# Side-chain swaps in a minibinder against a DUF3293 protein

The target was a DUF3293 domain-containing protein from Burkholderiaceae.

Target sequence: MNGLPTPLRPSAETIQAYEQTDYLAEDHPPVCLRIGDSGQQHRAWLARHGATSASILTAWNPFGQELARAENDALQARLQTTILHSNLAWLPARGEDPKGSWQPEPGFCVFDMPPALLDEWLQLFRQNAAVRLDANEGCRLVWHPEIARMLTQPS

Starting binder sequence: ESRDERILRRLERRKERLKQRLLRLLESGDSSDERREEIDRLARRLRALHRAMRRLRRAIRRRQR

Predicted structure:
Amino acid sequence: MNGLPTPLRPSAETIQAYEQTDYLAEDHPPVCLRIGDSGQQHRAWLARHGATSASILTAWNPFGQELARAENDALQARLQTTILHSNLAWLPARGEDPKGSWQPEPGFCVFDMPPALLDEWLQLFRQNAAVRLDANEGCRLVWHPEIARMLTQPS
Amino acid sequence: ESRDERILRRLERRKERLKQRLLRLLESGDSSDERREEIDRLARRLRALHRAMRRLRRAIRRRQR
């Protein structure tokens, strides 16, 4: 834990930024997920992959702390290795600002990831949140377990 | 053993070989553009193979009903 970032309660502005981001699964053509999309909206796409859910996550910039490119590349390589060992289907993904005011952030879209595994990977890779689409619950943010607890507390 | 089942076994072997090549590249620590391009190429082939295998498994299941 020597100098590693720790989770912080996200500001309302940070939450809004996550909610306004375009989350692209790099299929052909790309598929854009947005927080608040219904599960029905993406049902055919999920079915094309034989899936009932998709999760978009990254290892880039743990807890929002900007790192050097080489460090972020190493973290992404570890996440990709973890995905390969899981035997889950996946696509490259990215987060984009629809206004274009920041550089796209790379990630992965992983199909049918068990919710407990997503919680585990958020902790392992020290990420604030992932995006999850379920056929029955739509598209939403899934927060790191410690952040989720902070968000249930009065500020 | 049907023709589809033989093809599926060959695809499974190919998938395993591609996965192991990709894992070795990811573990190498090399940050060159050549390595990045090879990772991307192998990942695309692996995903295409997964799709082909999924279609074939469905066809086998339909015939066994």

All structures and binding effects described here were predicted by computation, and none was measured in a laboratory.

(1) The first mutant carried Leu22Ile, in binder helix 1, where the leucine rested against target Leu84. It was superior to the starting design by the score and became the parent. Ile22 still met Leu84, and binder Leu26 gained a contact with target Thr81. The branch nearer the backbone may have adjusted the fit of the helix while keeping the site hydrophobic.

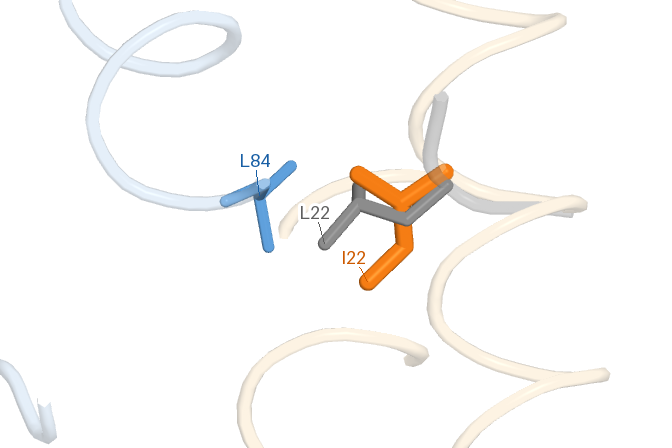
Leu22Ile beside target Leu84, with the old side chain in gray, the new one in orange and the target in blue. These views use one predicted model apiece and draw its polar contacts as dashes; the discussion ignores those that don't recur across predictions.

(2) Leu23Arg/Arg54Met altered both helices. Leu23 lay against target Thr81, Leu84 and His85, while Arg54, in helix 2, touched target His49 and hydrogen-bonded to the backbone of target Arg48. The mutant was far inferior to the parent. It could not be placed reliably on the target. Either a charge in a hydrophobic contact or the removal of a hydrogen-bond donor could have been responsible.

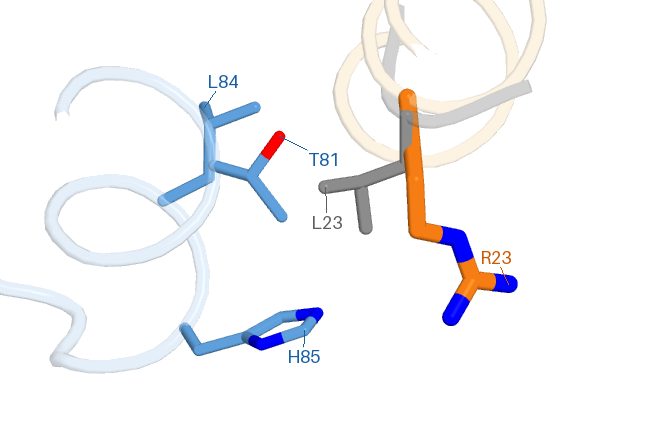
Leu23Arg with target Thr81, Leu84 and His85.

(3) Leu26Met replaced a helix 1 leucine that sat along a target helix, on Ala77, Gln80 and Thr81. By the score, this mutant was greatly inferior. No dependable binding mode emerged. Since methionine is also hydrophobic, the site probably depended on the compact, branched shape of leucine.

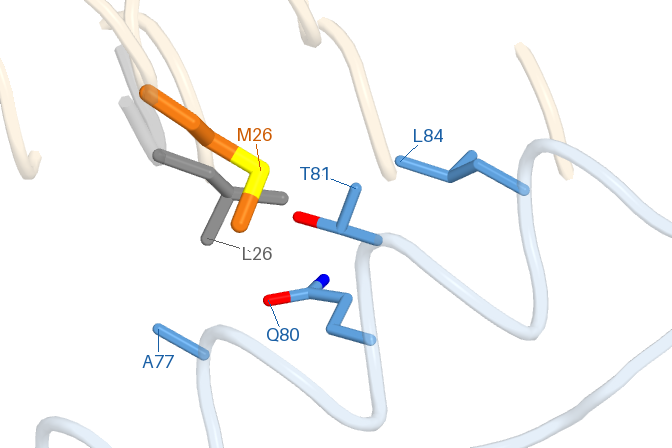
Leu26Met with target Ala77, Gln80, Thr81 and Leu84.

(4) Leu23Ile/Arg47Lys changed the leucine covering target Thr81, Leu84 and His85, and a helix 2 arginine lying along target strand residues Trp90, Leu91 and Pro92. The pair proved inferior. Ile23 kept the same partners, whereas Lys47 retained only Leu91 and formed a salt bridge with target Asp27. Binder Lys19 and Arg54 gained hydrogen bonds to the target backbone at Leu84 and His49, respectively, but binder Leu26 lost Thr81. The new polar contacts apparently did not make up for the lost packing, although neither swap could be blamed individually.

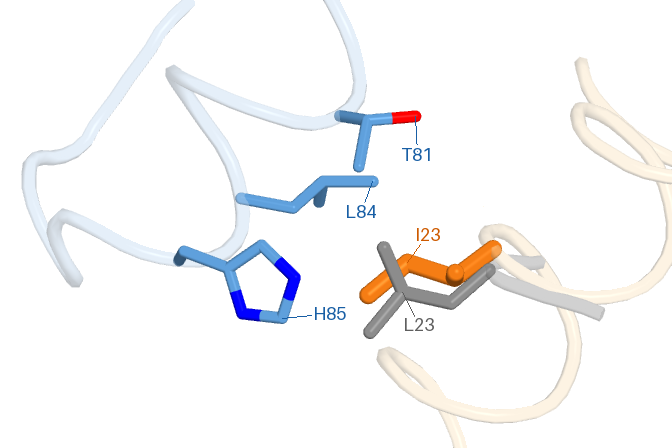
Leu23Ile with target Thr81, Leu84 and His85.

(5) Lys19Gln/Ala43Gln put a glutamine in each helix. Lys19 had touched target Leu84 and hydrogen-bonded to target Asn87, and Ala43 had faced target Trp90. The result was far inferior to the parent, and the modelled complex was too uncertain to assign contacts. Shorter reach at position 19, crowding at position 43, or both may have contributed.

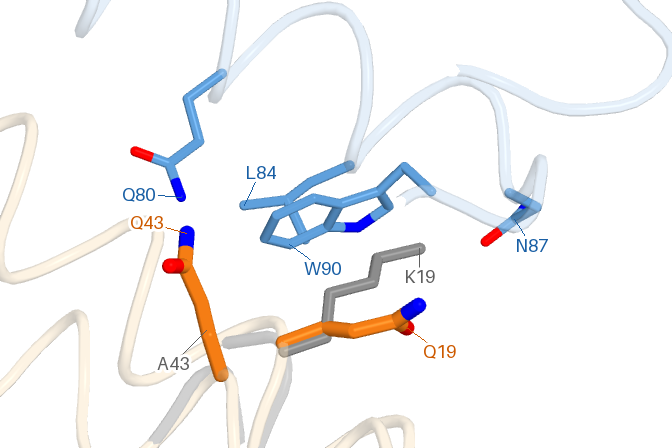
Lys19Gln/Ala43Gln overlaid on the parent's pose, with target Gln80, Leu84, Asn87 and Trp90.

(6) Leu46Tyr exchanged a helix 2 leucine that only grazed target Leu84. This mutant was superior by the score, and the swap was carried forward with Ile22. Tyr46 packed against Leu84, and binder Lys19 gained a hydrogen bond to the backbone of the same target residue. The larger aromatic side chain probably filled space that leucine had left open.

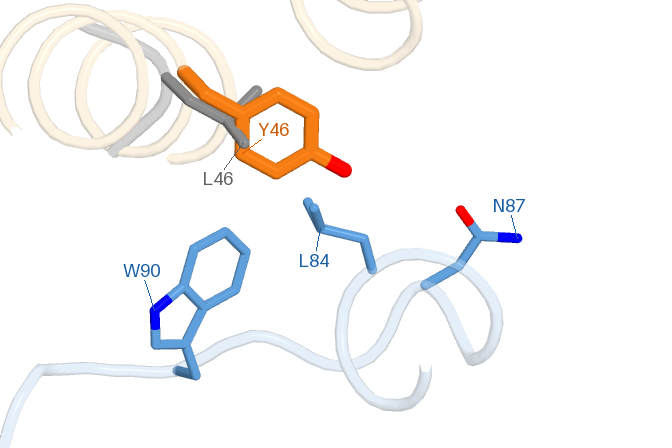
Leu46Tyr with target Leu84, Asn87 and Trp90.

(7) Leu23Ile/Ala43Thr introduced beta-branched residues in place of the leucine on target Thr81, Leu84 and His85 and the alanine on target Trp90. The score showed the mutant to be far inferior. Both new residues kept the old partners, so the contacts did not explain the drop. Beta-branched side chains suit helices less well than leucine and alanine do, which may have mattered at either site.

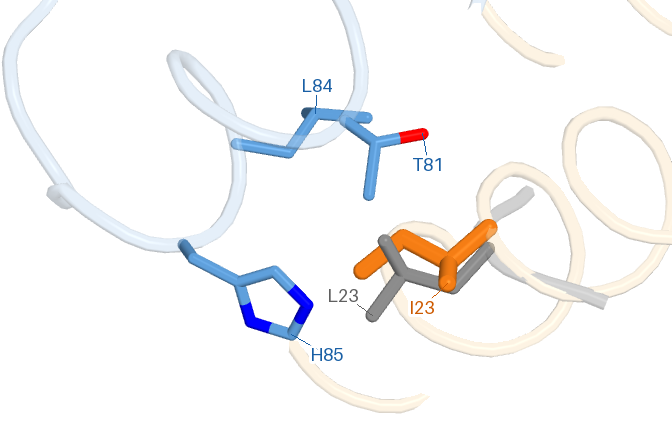
Leu23Ile beside target Thr81, Leu84 and His85.

(8) Arg14Glu/Tyr46His reversed the charge of a helix 1 residue with no persistent target contact and replaced the tyrosine on target Leu84. It was inferior by a wide margin. Glu14 likewise made no lasting contact, His46 only brushed target Leu84 and Trp90, and binder Arg47 lost its contact with Trp90. The smaller, more polar ring plausibly filled the space less well, but an effect of the charge reversal could not be excluded.

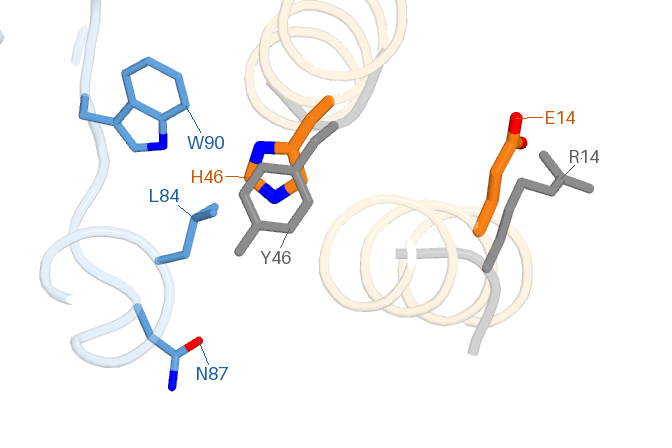
Arg14Glu/Tyr46His with target Leu84, Asn87 and Trp90.

(9) Lys15Phe/Gln64Asn changed a residue in helix 1 and another near the end of helix 2, neither of which consistently touched the target. The mutant was superior and became the parent, carrying both swaps. Phe15 made only a glancing contact with target Asn87, and Asn64 had no steady partner. These contacts offered little explanation, and the gain could not be assigned to either swap.

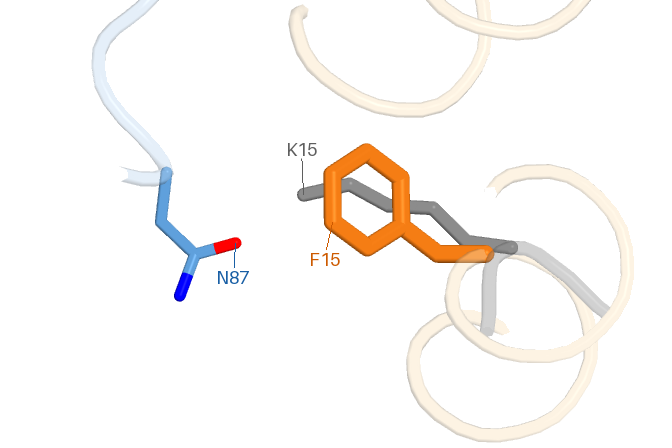
Lys15Phe with target Asn87.

(10) Ala43Thr was next made alone, at the helix 2 alanine that lay against target Trp90. It was far inferior to the parent. Thr43 still touched Trp90, but binder Arg54 lost a hydrogen bond to the backbone of target His49. Extra bulk against the indole ring may have displaced the helix, a reading also consistent with mutants 5 and 7.

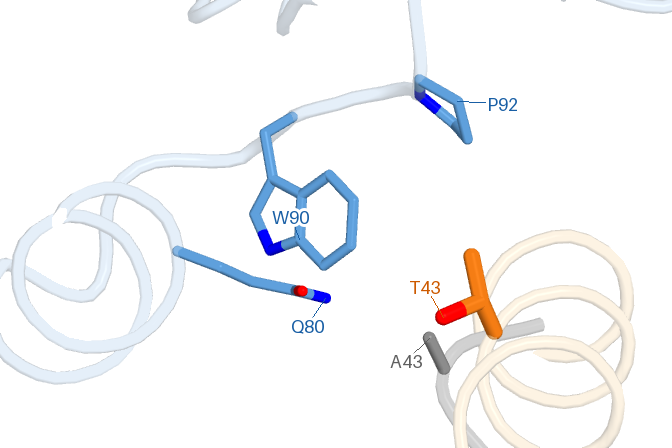
Ala43Thr with target Gln80, Trp90 and Pro92.

(11) Arg47Lys, on its own, preserved the charge of the residue spanning target Trp90, Leu91 and Pro92. By the score it was greatly inferior, and its position on the target was uncertain. The flat guanidinium group of arginine probably provided packing that lysine could not. The loss had been smaller in mutant 4, which had a different parent and also carried Leu23Ile, so the cost seemed to depend on context.

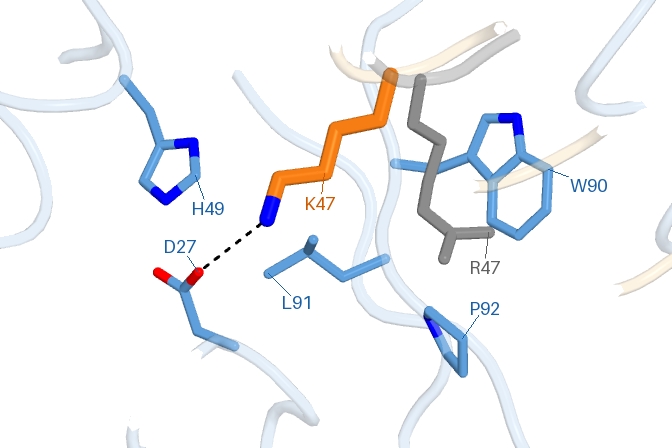
Arg47Lys with target Asp27, His49, Trp90, Leu91 and Pro92.

(12) The single swap Lys19Gln shortened and neutralized the helix 1 side chain that touched target Leu84 and hydrogen-bonded to target Asn87. This mutant was far inferior and yielded no reliable complex. Glutamine can also donate hydrogen bonds, which suggested that the reach or charge of lysine was important.

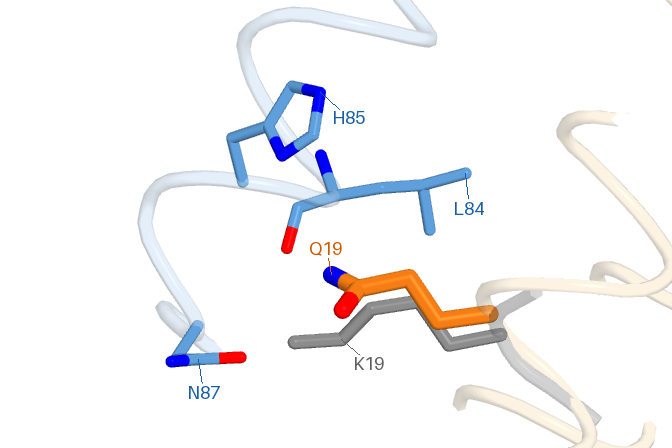
Lys19Gln overlaid on the parent's pose, with target Leu84, His85 and Asn87.

(13) Phe15Tyr added a hydroxyl group to the ring that skimmed target Asn87. The mutant scored as inferior to the parent. Tyr15 made the same marginal contact, leaving the preference for phenylalanine unexplained.

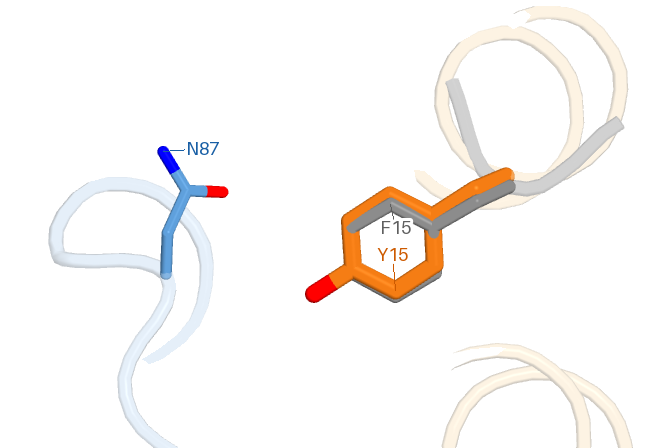
Phe15Tyr with target Asn87.

(14) Ile22Ser placed a small polar residue where isoleucine had packed against target Leu84. The outcome was far inferior by the score. Ser22 scarcely reached Leu84. Binder Arg54 shifted its backbone hydrogen bond from target His49 to target Arg48 and came to rest against His49, while binder Arg36 was no longer near the like charge of target Arg69. Lost hydrophobic packing was the likeliest cause, since both leucine and isoleucine had supplied it.

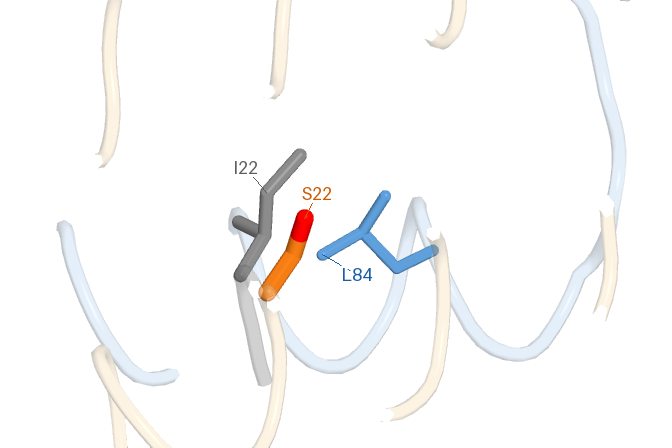
Ile22Ser with target Leu84.

(15) Arg54Lys replaced the helix 2 arginine that hydrogen-bonded to the backbone of target His49 and leaned on target Ala89. It proved greatly inferior. Lys54 bonded instead to the backbone of target Gly50 and formed a salt bridge with target Asp112. Binder Arg36 lost both its salt bridge with target Asp73 and its proximity to target Arg69, and binder Arg47 lost target Pro92. The new local pairing may have come at the expense of the fit along the rest of helix 2.

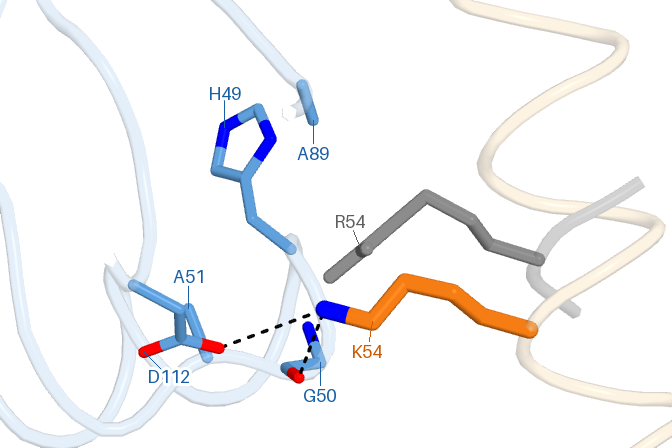
Arg54Lys with target His49, Gly50, Ala51, Ala89 and Asp112.

(16) Lys19Met substituted an uncharged chain of similar size for the lysine contacting target Leu84 and Asn87. The mutant was far inferior, with no trustworthy placement on the target. Taken with the glutamine result, this suggested that the site needed the terminal ammonium group as well as a long side chain.

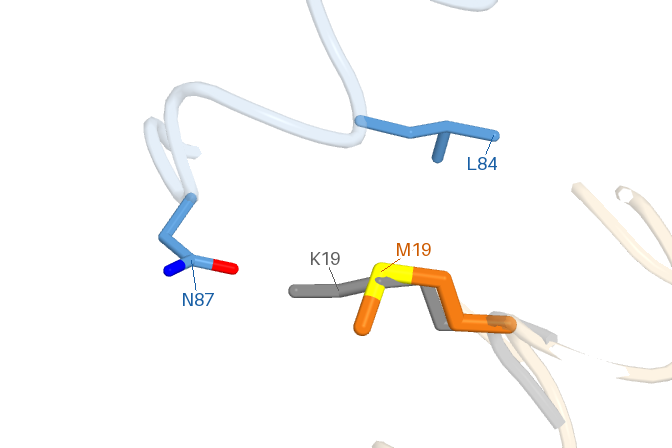
Lys19Met overlaid on the parent's pose, with target Leu84 and Asn87.

(17) Leu23Arg was made singly at the leucine covering target Thr81, Leu84 and His85. The score marked it as inferior by a large margin. No well-defined complex was predicted, probably because a long, charged side chain was poorly suited to this packing site. The swap could thus have accounted for the result of mutant 2, although the effect of Arg54Met remained unknown.

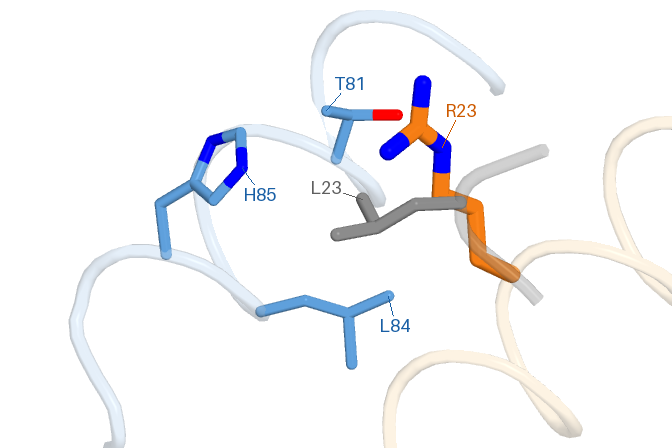
Leu23Arg beside target Thr81, Leu84 and His85.

(18) Arg51Lys changed a helix 2 arginine that had no sustained contact with the target. The mutant was about level with the parent by the score, and the parent was retained. Lys51 only grazed target Arg48, consistent with a peripheral position that accepted either basic residue.

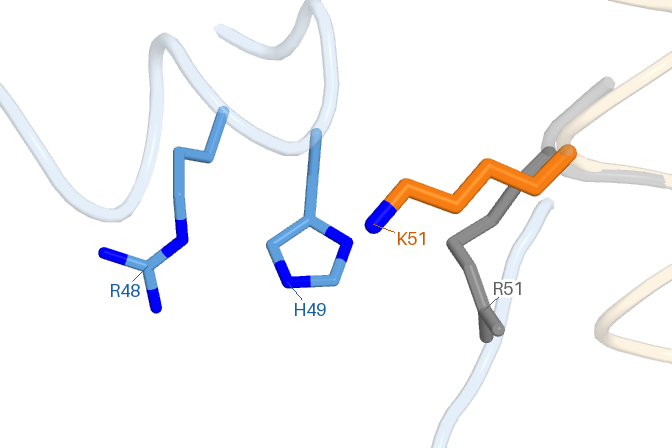
Arg51Lys with target Arg48 and His49.

The best design overall was mutant 9, which carried Lys15Phe/Leu22Ile/Leu46Tyr/Gln64Asn. It was far superior to the starting design by the score, and its interface was predicted with confidence.

Final binder sequence: ESRDERILRRLERRFERLKQRILRLLESGDSSDERREEIDRLARRYRALHRAMRRLRRAIRRRNR

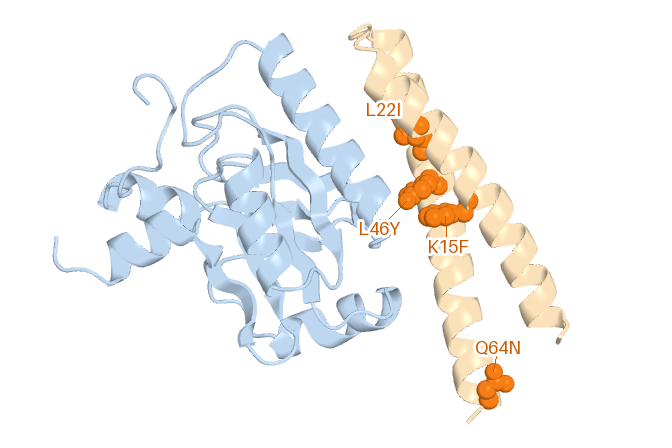
The final complex, with the target in pale blue, the binder in pale orange and the side chains that differ from the start as orange spheres.

The predictions favored a binder that surrounded target Leu84 with well-fitted hydrophobic side chains. On binder helix 1, this meant isoleucine at 22 and leucines at 23 and 26, the leucines extending the contact along the target helix from Ala77 to His85. Binder Lys19 added packing on Leu84 and a hydrogen bond to target Asn87, and neither glutamine nor methionine could replace it. At the edge of the interface, binder position 15 did better with phenylalanine than with tyrosine.

On helix 2, the predictions favored a small alanine at 43 against target Trp90, a large aromatic tyrosine at 46 touching both target Leu84 and Trp90, and arginine at 47 along the target strand from Trp90 to Pro92. Arginine was also preferred at 54, where it reached the backbone of target His49 and lay on target Ala89. Binder Arg36 paired with target Asp73 and binder His50 hydrogen-bonded to the backbone of target Asn87, but neither position was varied.

The changes to avoid, on these predictions, were a small polar residue at binder position 22, arginine at 23, methionine at 26, added bulk at 43 and lysine at 47 or 54. Keeping a side chain's charge or hydrophobicity was often not enough, and new salt bridges did not improve predicted binding when existing packing was lost.